# Designing a minibinder against Cmr5

The target is the CRISPR type III-B/RAMP module-associated protein Cmr5, from Pseudomonadota.

Target sequence: MRTMDQQRAEYAWEHVRGRCAKDYANLAKSMPAMVMTNGLMPTLAFLEGKGDAHHRRLLSDVLGWLIQRQILESEPDFRDAMEQLRKMSAREYQRATEETLAILKWIRHFADAVKE

Starting binder sequence: SGESVKDFDRIGQKVLKSDLPLRDAIILMNVMYSIFTSKSNEKDQKEIEKINKSIIAELFKKHQ

The predicted pose of the binder on its target:
């Protein structure tokens, strides 16, 4: 049976795999601190607001993981994802935040390993 | 193709040079090994296996 960290690493590879732009890797490197400082919802709003390709990609990668973990219920667009997060209990929101930090660790590991 | 072998080796060398804890480095290499071999022909699988064993051995040596 694969551990949760192995599952996170597999997901991260599938979404980073091959080579990635330095912009994506640098963004991923900074995201854990932003989540820790500003919280999950403000960080996701930041990624959406920037709107360029590597911000949209990282946002999609994080939301996709939360869907796979069944923390988010469907393939949401950004507005739907934020509505789901807004309705969460404090405990559910903390779990979503912890899982986001966990997947960002592995996304950062792989992005740094494959960046150009 | 030989390109997959080169990519696996390149990533393994980056893992060796990284500050990753041994546990995370081993998990990363195991995941990479599984993914790369699943998509590689038999010749490349054998080359990737040799590289993986070398990287794992160096990781344990580095963390003595």

All structures and binding effects here are computed predictions, not measurements.

## Along the binder's first two helices

In our computational screen, swapping the binder's lysine 14 to valine and aspartate 24 to valine is predicted to weaken binding. Lys14, in helix 1, rests against target Ala113 and hydrogen-bonds to the backbone there and at Lys115. Asp24, in helix 2, forms a salt bridge with target Lys105 and touches Trp106, though it lies near the like-charged Asp5.

Valine's side chain can form neither kind of polar bond, which may explain the loss, but the variant has no reliable pose and neither swap can be blamed alone. The starting design remains the incumbent, the best design so far.

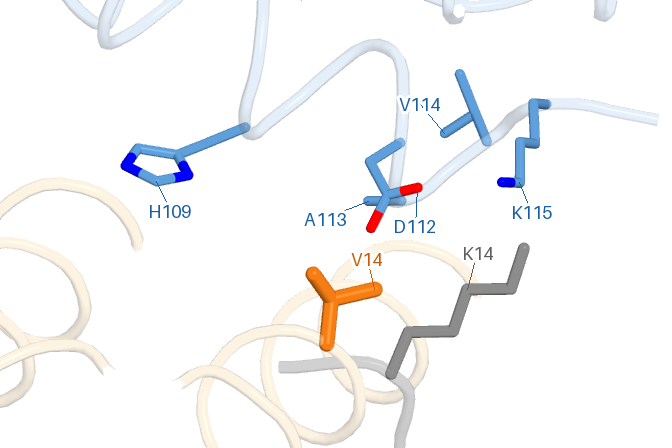
Lysine 14 to valine is shown near target Asp112, Ala113 and Lys115, with the old side chain gray, the new one orange and target residues blue. Here and below, any dashes link polar atoms that lie close in one sampled model; the text goes by what most predictions agree on, which may be fewer bonds.

Swapping methionine 32 to leucine leaves predicted binding essentially unchanged. From helix 2, Met32 touches target Phe110, while leucine reaches both Phe110 and Trp13. Either hydrophobic side chain seems adequate beside these rings, and the incumbent keeps methionine.

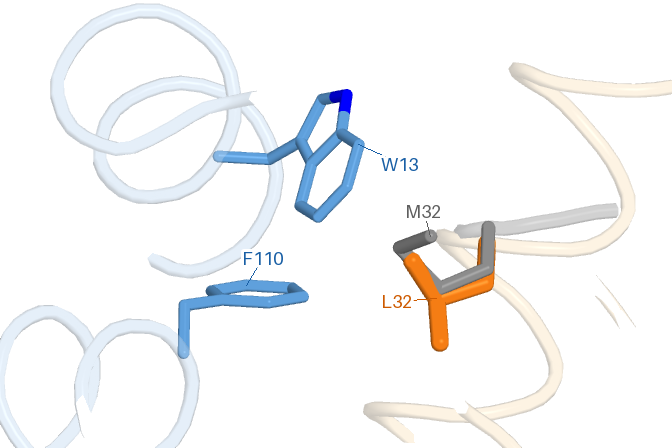
Methionine 32 to leucine is shown with target Trp13 and Phe110.

Against the target, the variant combining aspartate 7 to glutamate with isoleucine 35 to serine is predicted to perform far better than the incumbent. In helix 1, Asp7 has no lasting contact, and Glu7 comes near target Glu116, a like charge. In helix 2, Ile35 simply leans on target Trp13, whereas Ser35 keeps that contact and adds hydrogen bonds to Trp13 and Arg17. Binder Lys14 also gains a hydrogen bond to the backbone of target Asp112, and binder Val31 now meets Trp13.

A hydroxyl plausibly suits the polar groups of tryptophan and arginine, but the swaps arrive together, so the credit belongs to the pair. Both are carried forward.

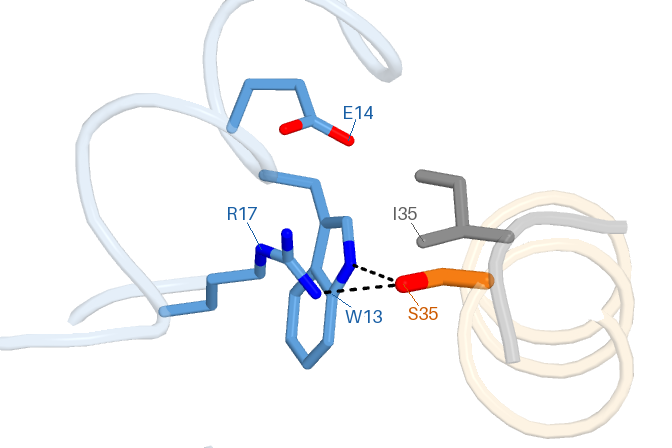
Isoleucine 35 to serine is shown with target Trp13, Glu14 and Arg17.

## The loop and the aromatic patch

So here's the deal with the leucine 20 to valine variant: it is predicted to bind the target better. This binder loop residue lies against target His109 before and after, so the contacts do not explain the gain. Perhaps the shorter side chain fits more comfortably beside the ring. Val20 joins the incumbent.

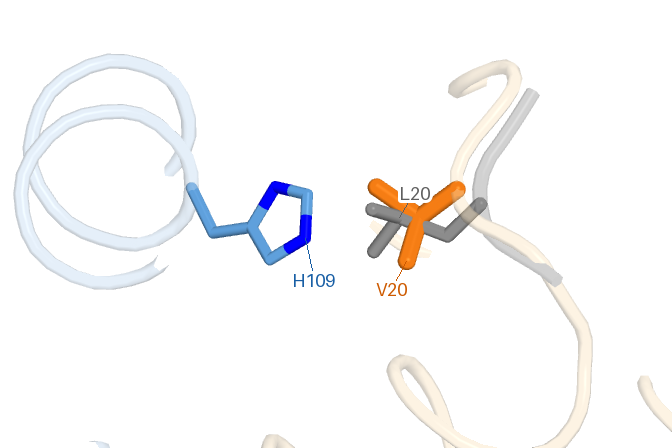
Leucine 20 to valine is shown beside target His109.

Modelled binding by the methionine 32 to glycine variant trails far behind that of the incumbent. Met32 by now touches both target Trp13 and Phe110, while glycine only grazes Trp13. Binder Ile11 also loses target Ala113. Since leucine serves here and glycine does not, the position probably needs hydrophobic bulk, and glycine may loosen the helix too. Met32 stays.

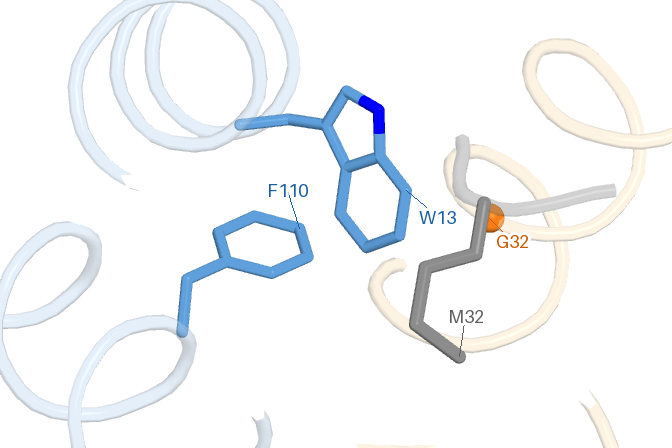
Methionine 32 to glycine is shown with target Trp13 and Phe110.

In the screen, swapping valine 20 to lysine is predicted to weaken binding greatly. Val20 sits against target His109, but lysine finds no stable partner. The binder shifts on the target, and its Val31 loses contact with target Ala9. A long, charged side chain appears to be a poor substitute for a compact nonpolar one here, so the incumbent keeps valine.

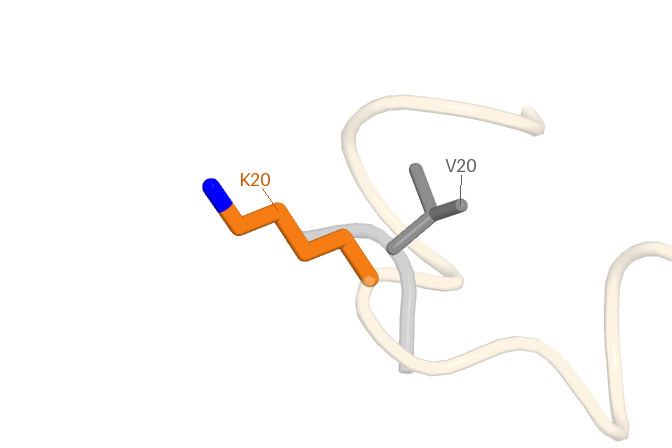
Valine 20 to lysine is shown with the old binder laid onto the new pose and no target residue close enough to draw.

Swapping leucine 28 to methionine greatly strengthens predicted binding. Both side chains reach from helix 2 to target Trp106, His109 and Phe110, and binder Lys14 even loses its hydrogen bond to the backbone of target Lys115. The contacts alone therefore do not explain the gain. A reasonable inference is that methionine, unbranched and carrying a polarizable sulfur, adapts better to the aromatic rings. Met28 is carried forward.

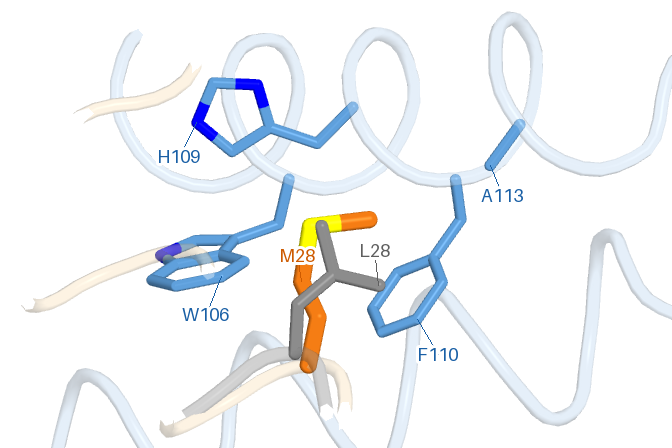
Leucine 28 to methionine is shown among target Trp106, His109, Phe110 and Ala113.

## Helix 3 and the binding face of helix 2

Against the target, the phenylalanine 60 to lysine variant is expected to perform on par with the incumbent. Neither side chain, out in helix 3, keeps contact with the target, which probably explains why so large a chemical change matters so little. Elsewhere, binder Lys14 regains its bond to the backbone of target Lys115, and binder Ser35 loses its bond to target Arg17. The swap is not kept.

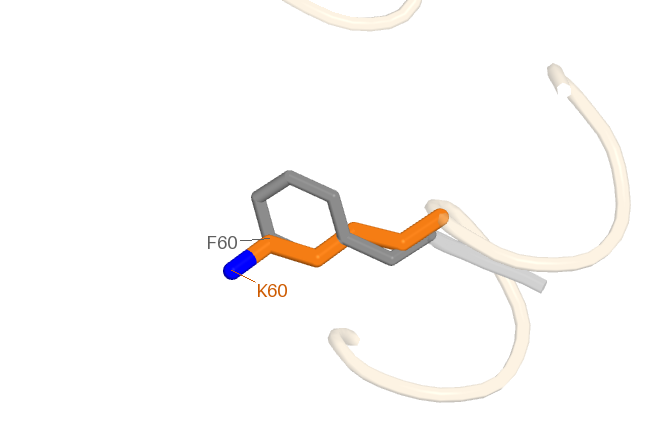
Phenylalanine 60 to lysine is shown with no target residue near enough to draw.

Here's the deal with the valine 31 to arginine variant: it is predicted to bind far worse. Val31, in helix 2, nestles among target Ala9, Glu10, Trp13 and Phe110. Arginine forms a salt bridge with Glu10, but gives up Ala9 and approaches the target's positive Arg2. Neither that bridge nor the restored bond from binder Lys14 to target Lys115 compensates. The site seems to prefer something small and nonpolar, and Val31 stays.

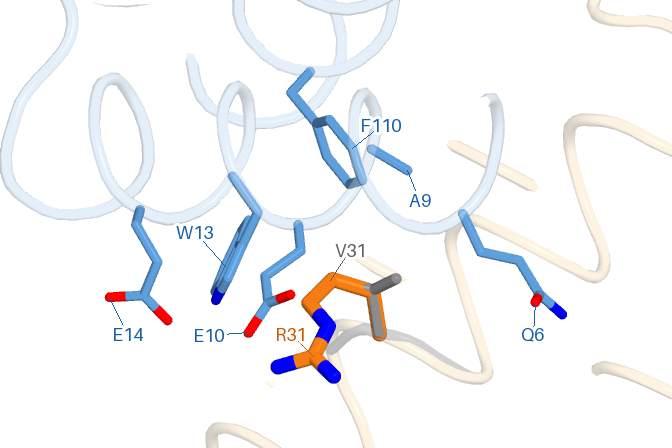
Valine 31 to arginine is shown with target Ala9, Glu10, Trp13 and Phe110.

Computed binding by the phenylalanine 36 to tyrosine variant resembles that of the incumbent. Either ring, projecting from helix 2, rests against target Trp13, and the added hydroxyl finds no bonding partner on the target. Binder Arg10 loses its hydrogen bond to the backbone of target Val114 at no evident cost. The incumbent keeps Phe36.

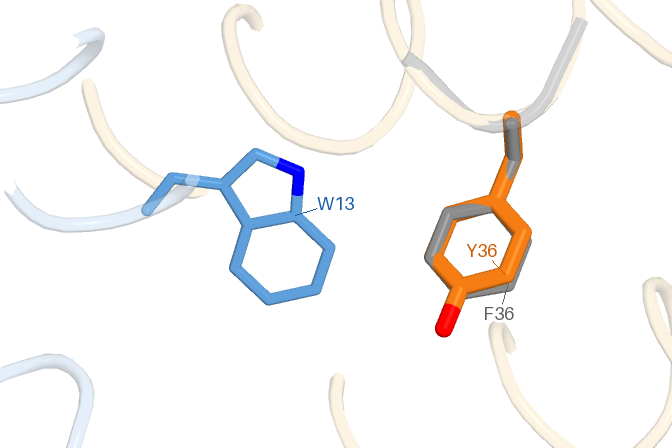
Phenylalanine 36 to tyrosine is shown beside target Trp13.

In our screen, swapping methionine 28 to glutamine together with phenylalanine 36 to lysine is predicted to weaken binding sharply. In the incumbent, Met28 contacts target Trp106, His109 and Phe110, and Phe36 contacts target Trp13. The variant cannot be placed on the target with confidence, so its contacts are unknown. Making two hydrophobic positions polar probably undermines the fit to these rings, though each swap's share is unclear. Neither is kept.

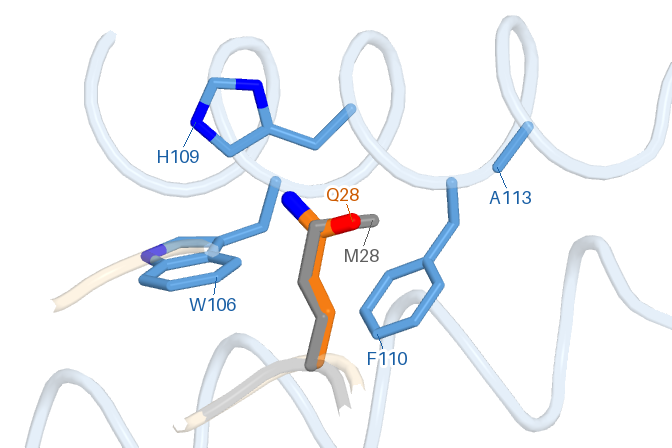
Methionine 28 to glutamine is shown near target Trp106, His109 and Phe110, with the variant laid onto the earlier design's pose.

## The polar contacts

Swapping serine 35 to threonine leaves predicted binding about the same. Threonine still touches and hydrogen-bonds to target Trp13, but lies against target Arg17 instead of bonding to it. Binder Lys14 recovers its bond to the backbone of target Lys115. The hydrogen bond to Arg17 thus looks dispensable. Ser35 stays.

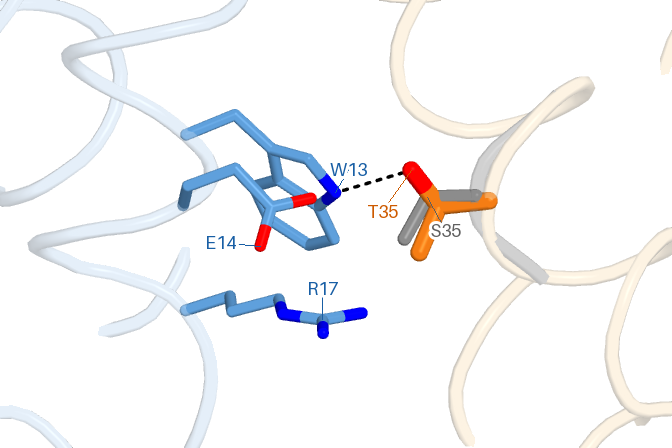
Serine 35 to threonine is shown with target Trp13, Glu14 and Arg17.

Against the target, the variant with arginine 10 to valine and arginine 23 to tyrosine is predicted to perform on par with the incumbent. In helix 1, Val10 gives up arginine's hydrogen bond to the backbone of target Val114 and has no lasting contact. In helix 2, Tyr23 still touches target Asp5, trading a salt bridge for a hydrogen bond while removing a positive charge near target Lys105. The bond from binder Lys14 to target Lys115 returns. Losses and gains may cancel, or all may be small. Neither swap is adopted.

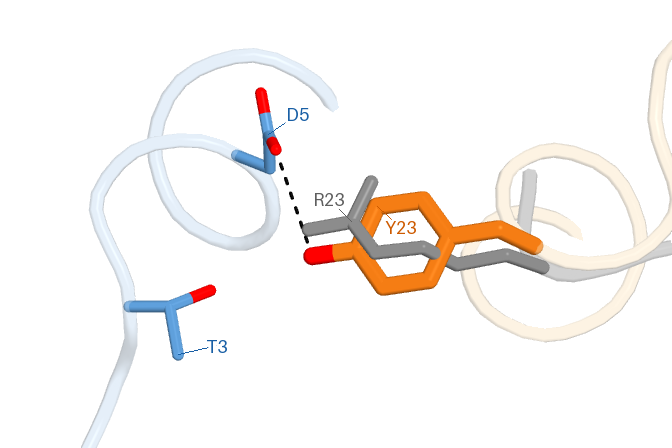
Arginine 23 to tyrosine is shown with target Thr3 and Asp5.

As for the serine 35 to aspartate variant, it is expected to bind about as well as the incumbent. Aspartate keeps the contact and hydrogen bond with target Trp13 and forms a salt bridge with target Arg17. The cost of stripping water from a charge may offset that bridge. Serine, threonine and aspartate all bond to Trp13, which may be why they fare alike. The incumbent is unchanged.

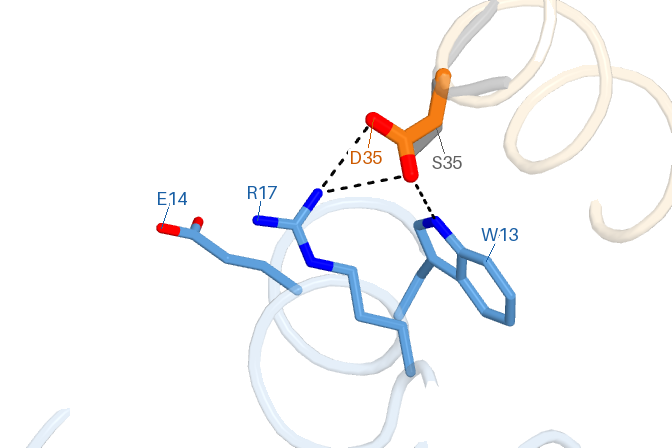
Serine 35 to aspartate is shown with target Trp13, Glu14 and Arg17.

## The hydrophobic center

Predicted binding by the methionine 28 to isoleucine variant trails that of the incumbent. Isoleucine still meets target Trp106, His109 and Phe110, and binder Lys14 regains its bond to target Lys115, but binder Met32 loses Phe110. Both leucine and isoleucine fall short of methionine, suggesting that branched side chains fit this site less well. Met28 stays.

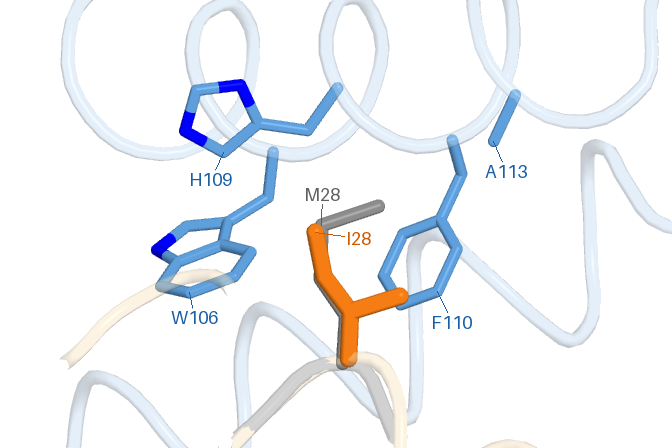
Methionine 28 to isoleucine is shown among target Trp106, His109, Phe110 and Ala113.

In the screen, swapping isoleucine 11 to tryptophan is predicted to weaken binding severely. From helix 1, both residues touch target Trp13, Ala113 and Val114, but binder Arg10 loses its bond to the Val114 backbone. Other variants lose that bond harmlessly, so crowding by the large ring is a likelier cause, although the contacts do not establish it. Ile11 is retained.

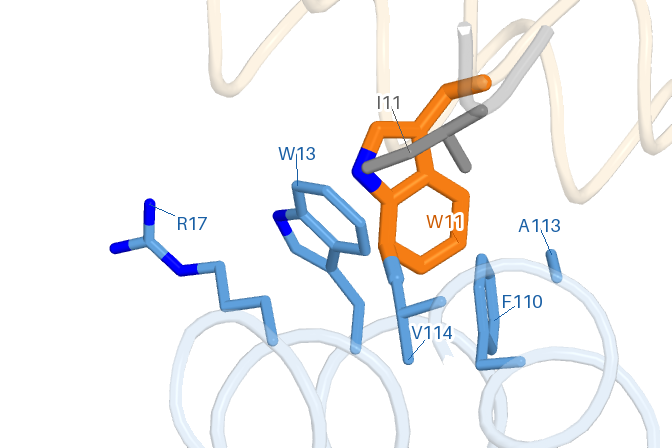
Isoleucine 11 to tryptophan is shown with target Trp13, Ala113 and Val114.

Swapping arginine 23 to glutamate along with methionine 28 to tryptophan greatly weakens modelled binding. Glu23 loses arginine's salt bridge to target Asp5, whose charge it now shares, and holds no other contact. Trp28 keeps target His109 and Phe110 but loses Trp106.

Helix 1 is affected too. Binder Ile11 loses target Trp13 and Ala113, binder Arg10 moves its backbone bond from target Val114 to Ala113, and binder Lys14 also bonds there. Charge repulsion and excess bulk could both contribute, and this variant cannot separate them. Neither swap is kept.

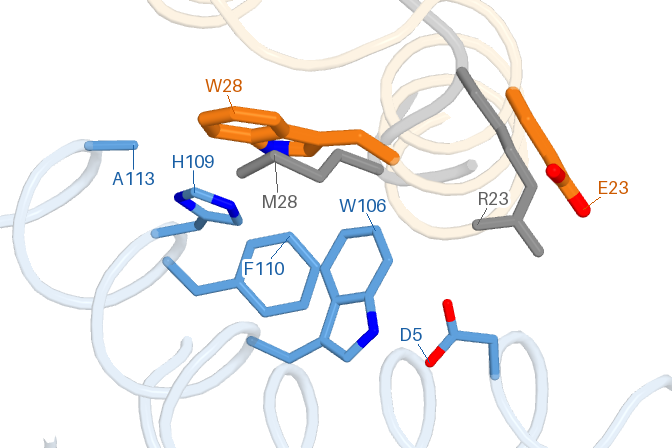
Methionine 28 to tryptophan and arginine 23 to glutamate are shown with target Asp5, Trp106, His109 and Phe110.

## The interface as a whole

The best design carries aspartate 7 to glutamate, leucine 20 to valine, leucine 28 to methionine and isoleucine 35 to serine. It is predicted to bind far better than the starting design, and its interface is modelled with confidence.

Final binder sequence: SGESVKEFDRIGQKVLKSDVPLRDAIIMMNVMYSSFTSKSNEKDQKEIEKINKSIIAELFKKHQ

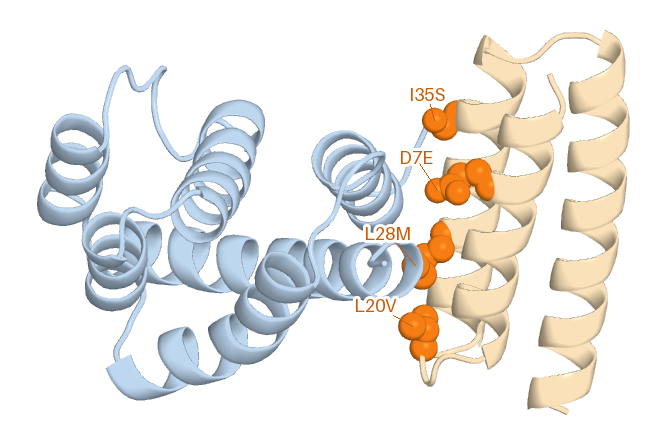
The final complex is shown with the target pale blue, the binder pale orange and the side chains that differ from the start as orange spheres.

The predictions favor well-fitted hydrophobic side chains against the target's Trp13, Trp106, His109 and Phe110. On the binder, that means flexible methionine at 28, compact valine at 20 and 31, isoleucine rather than tryptophan at 11, methionine or leucine at 32, and phenylalanine or tyrosine at 36.

At binder position 35, small polar residues that hydrogen-bond to target Trp13 do about equally well, although their advantage over isoleucine is seen only alongside Glu7. Binder Asp24 pairs with target Lys105 and His109, and binder position 23 can engage target Asp5 through arginine or tyrosine, though neither position is tested alone.

The predictions disfavor long, positive side chains at binder positions 20 and 31, glycine at 32, a bulky ring at 11 and branching at 28. Glutamine and tryptophan at 28 are also suspect, but appear only in paired swaps. On this target, predicted binding seems to reward a close fit to the aromatic surface more than an added salt bridge.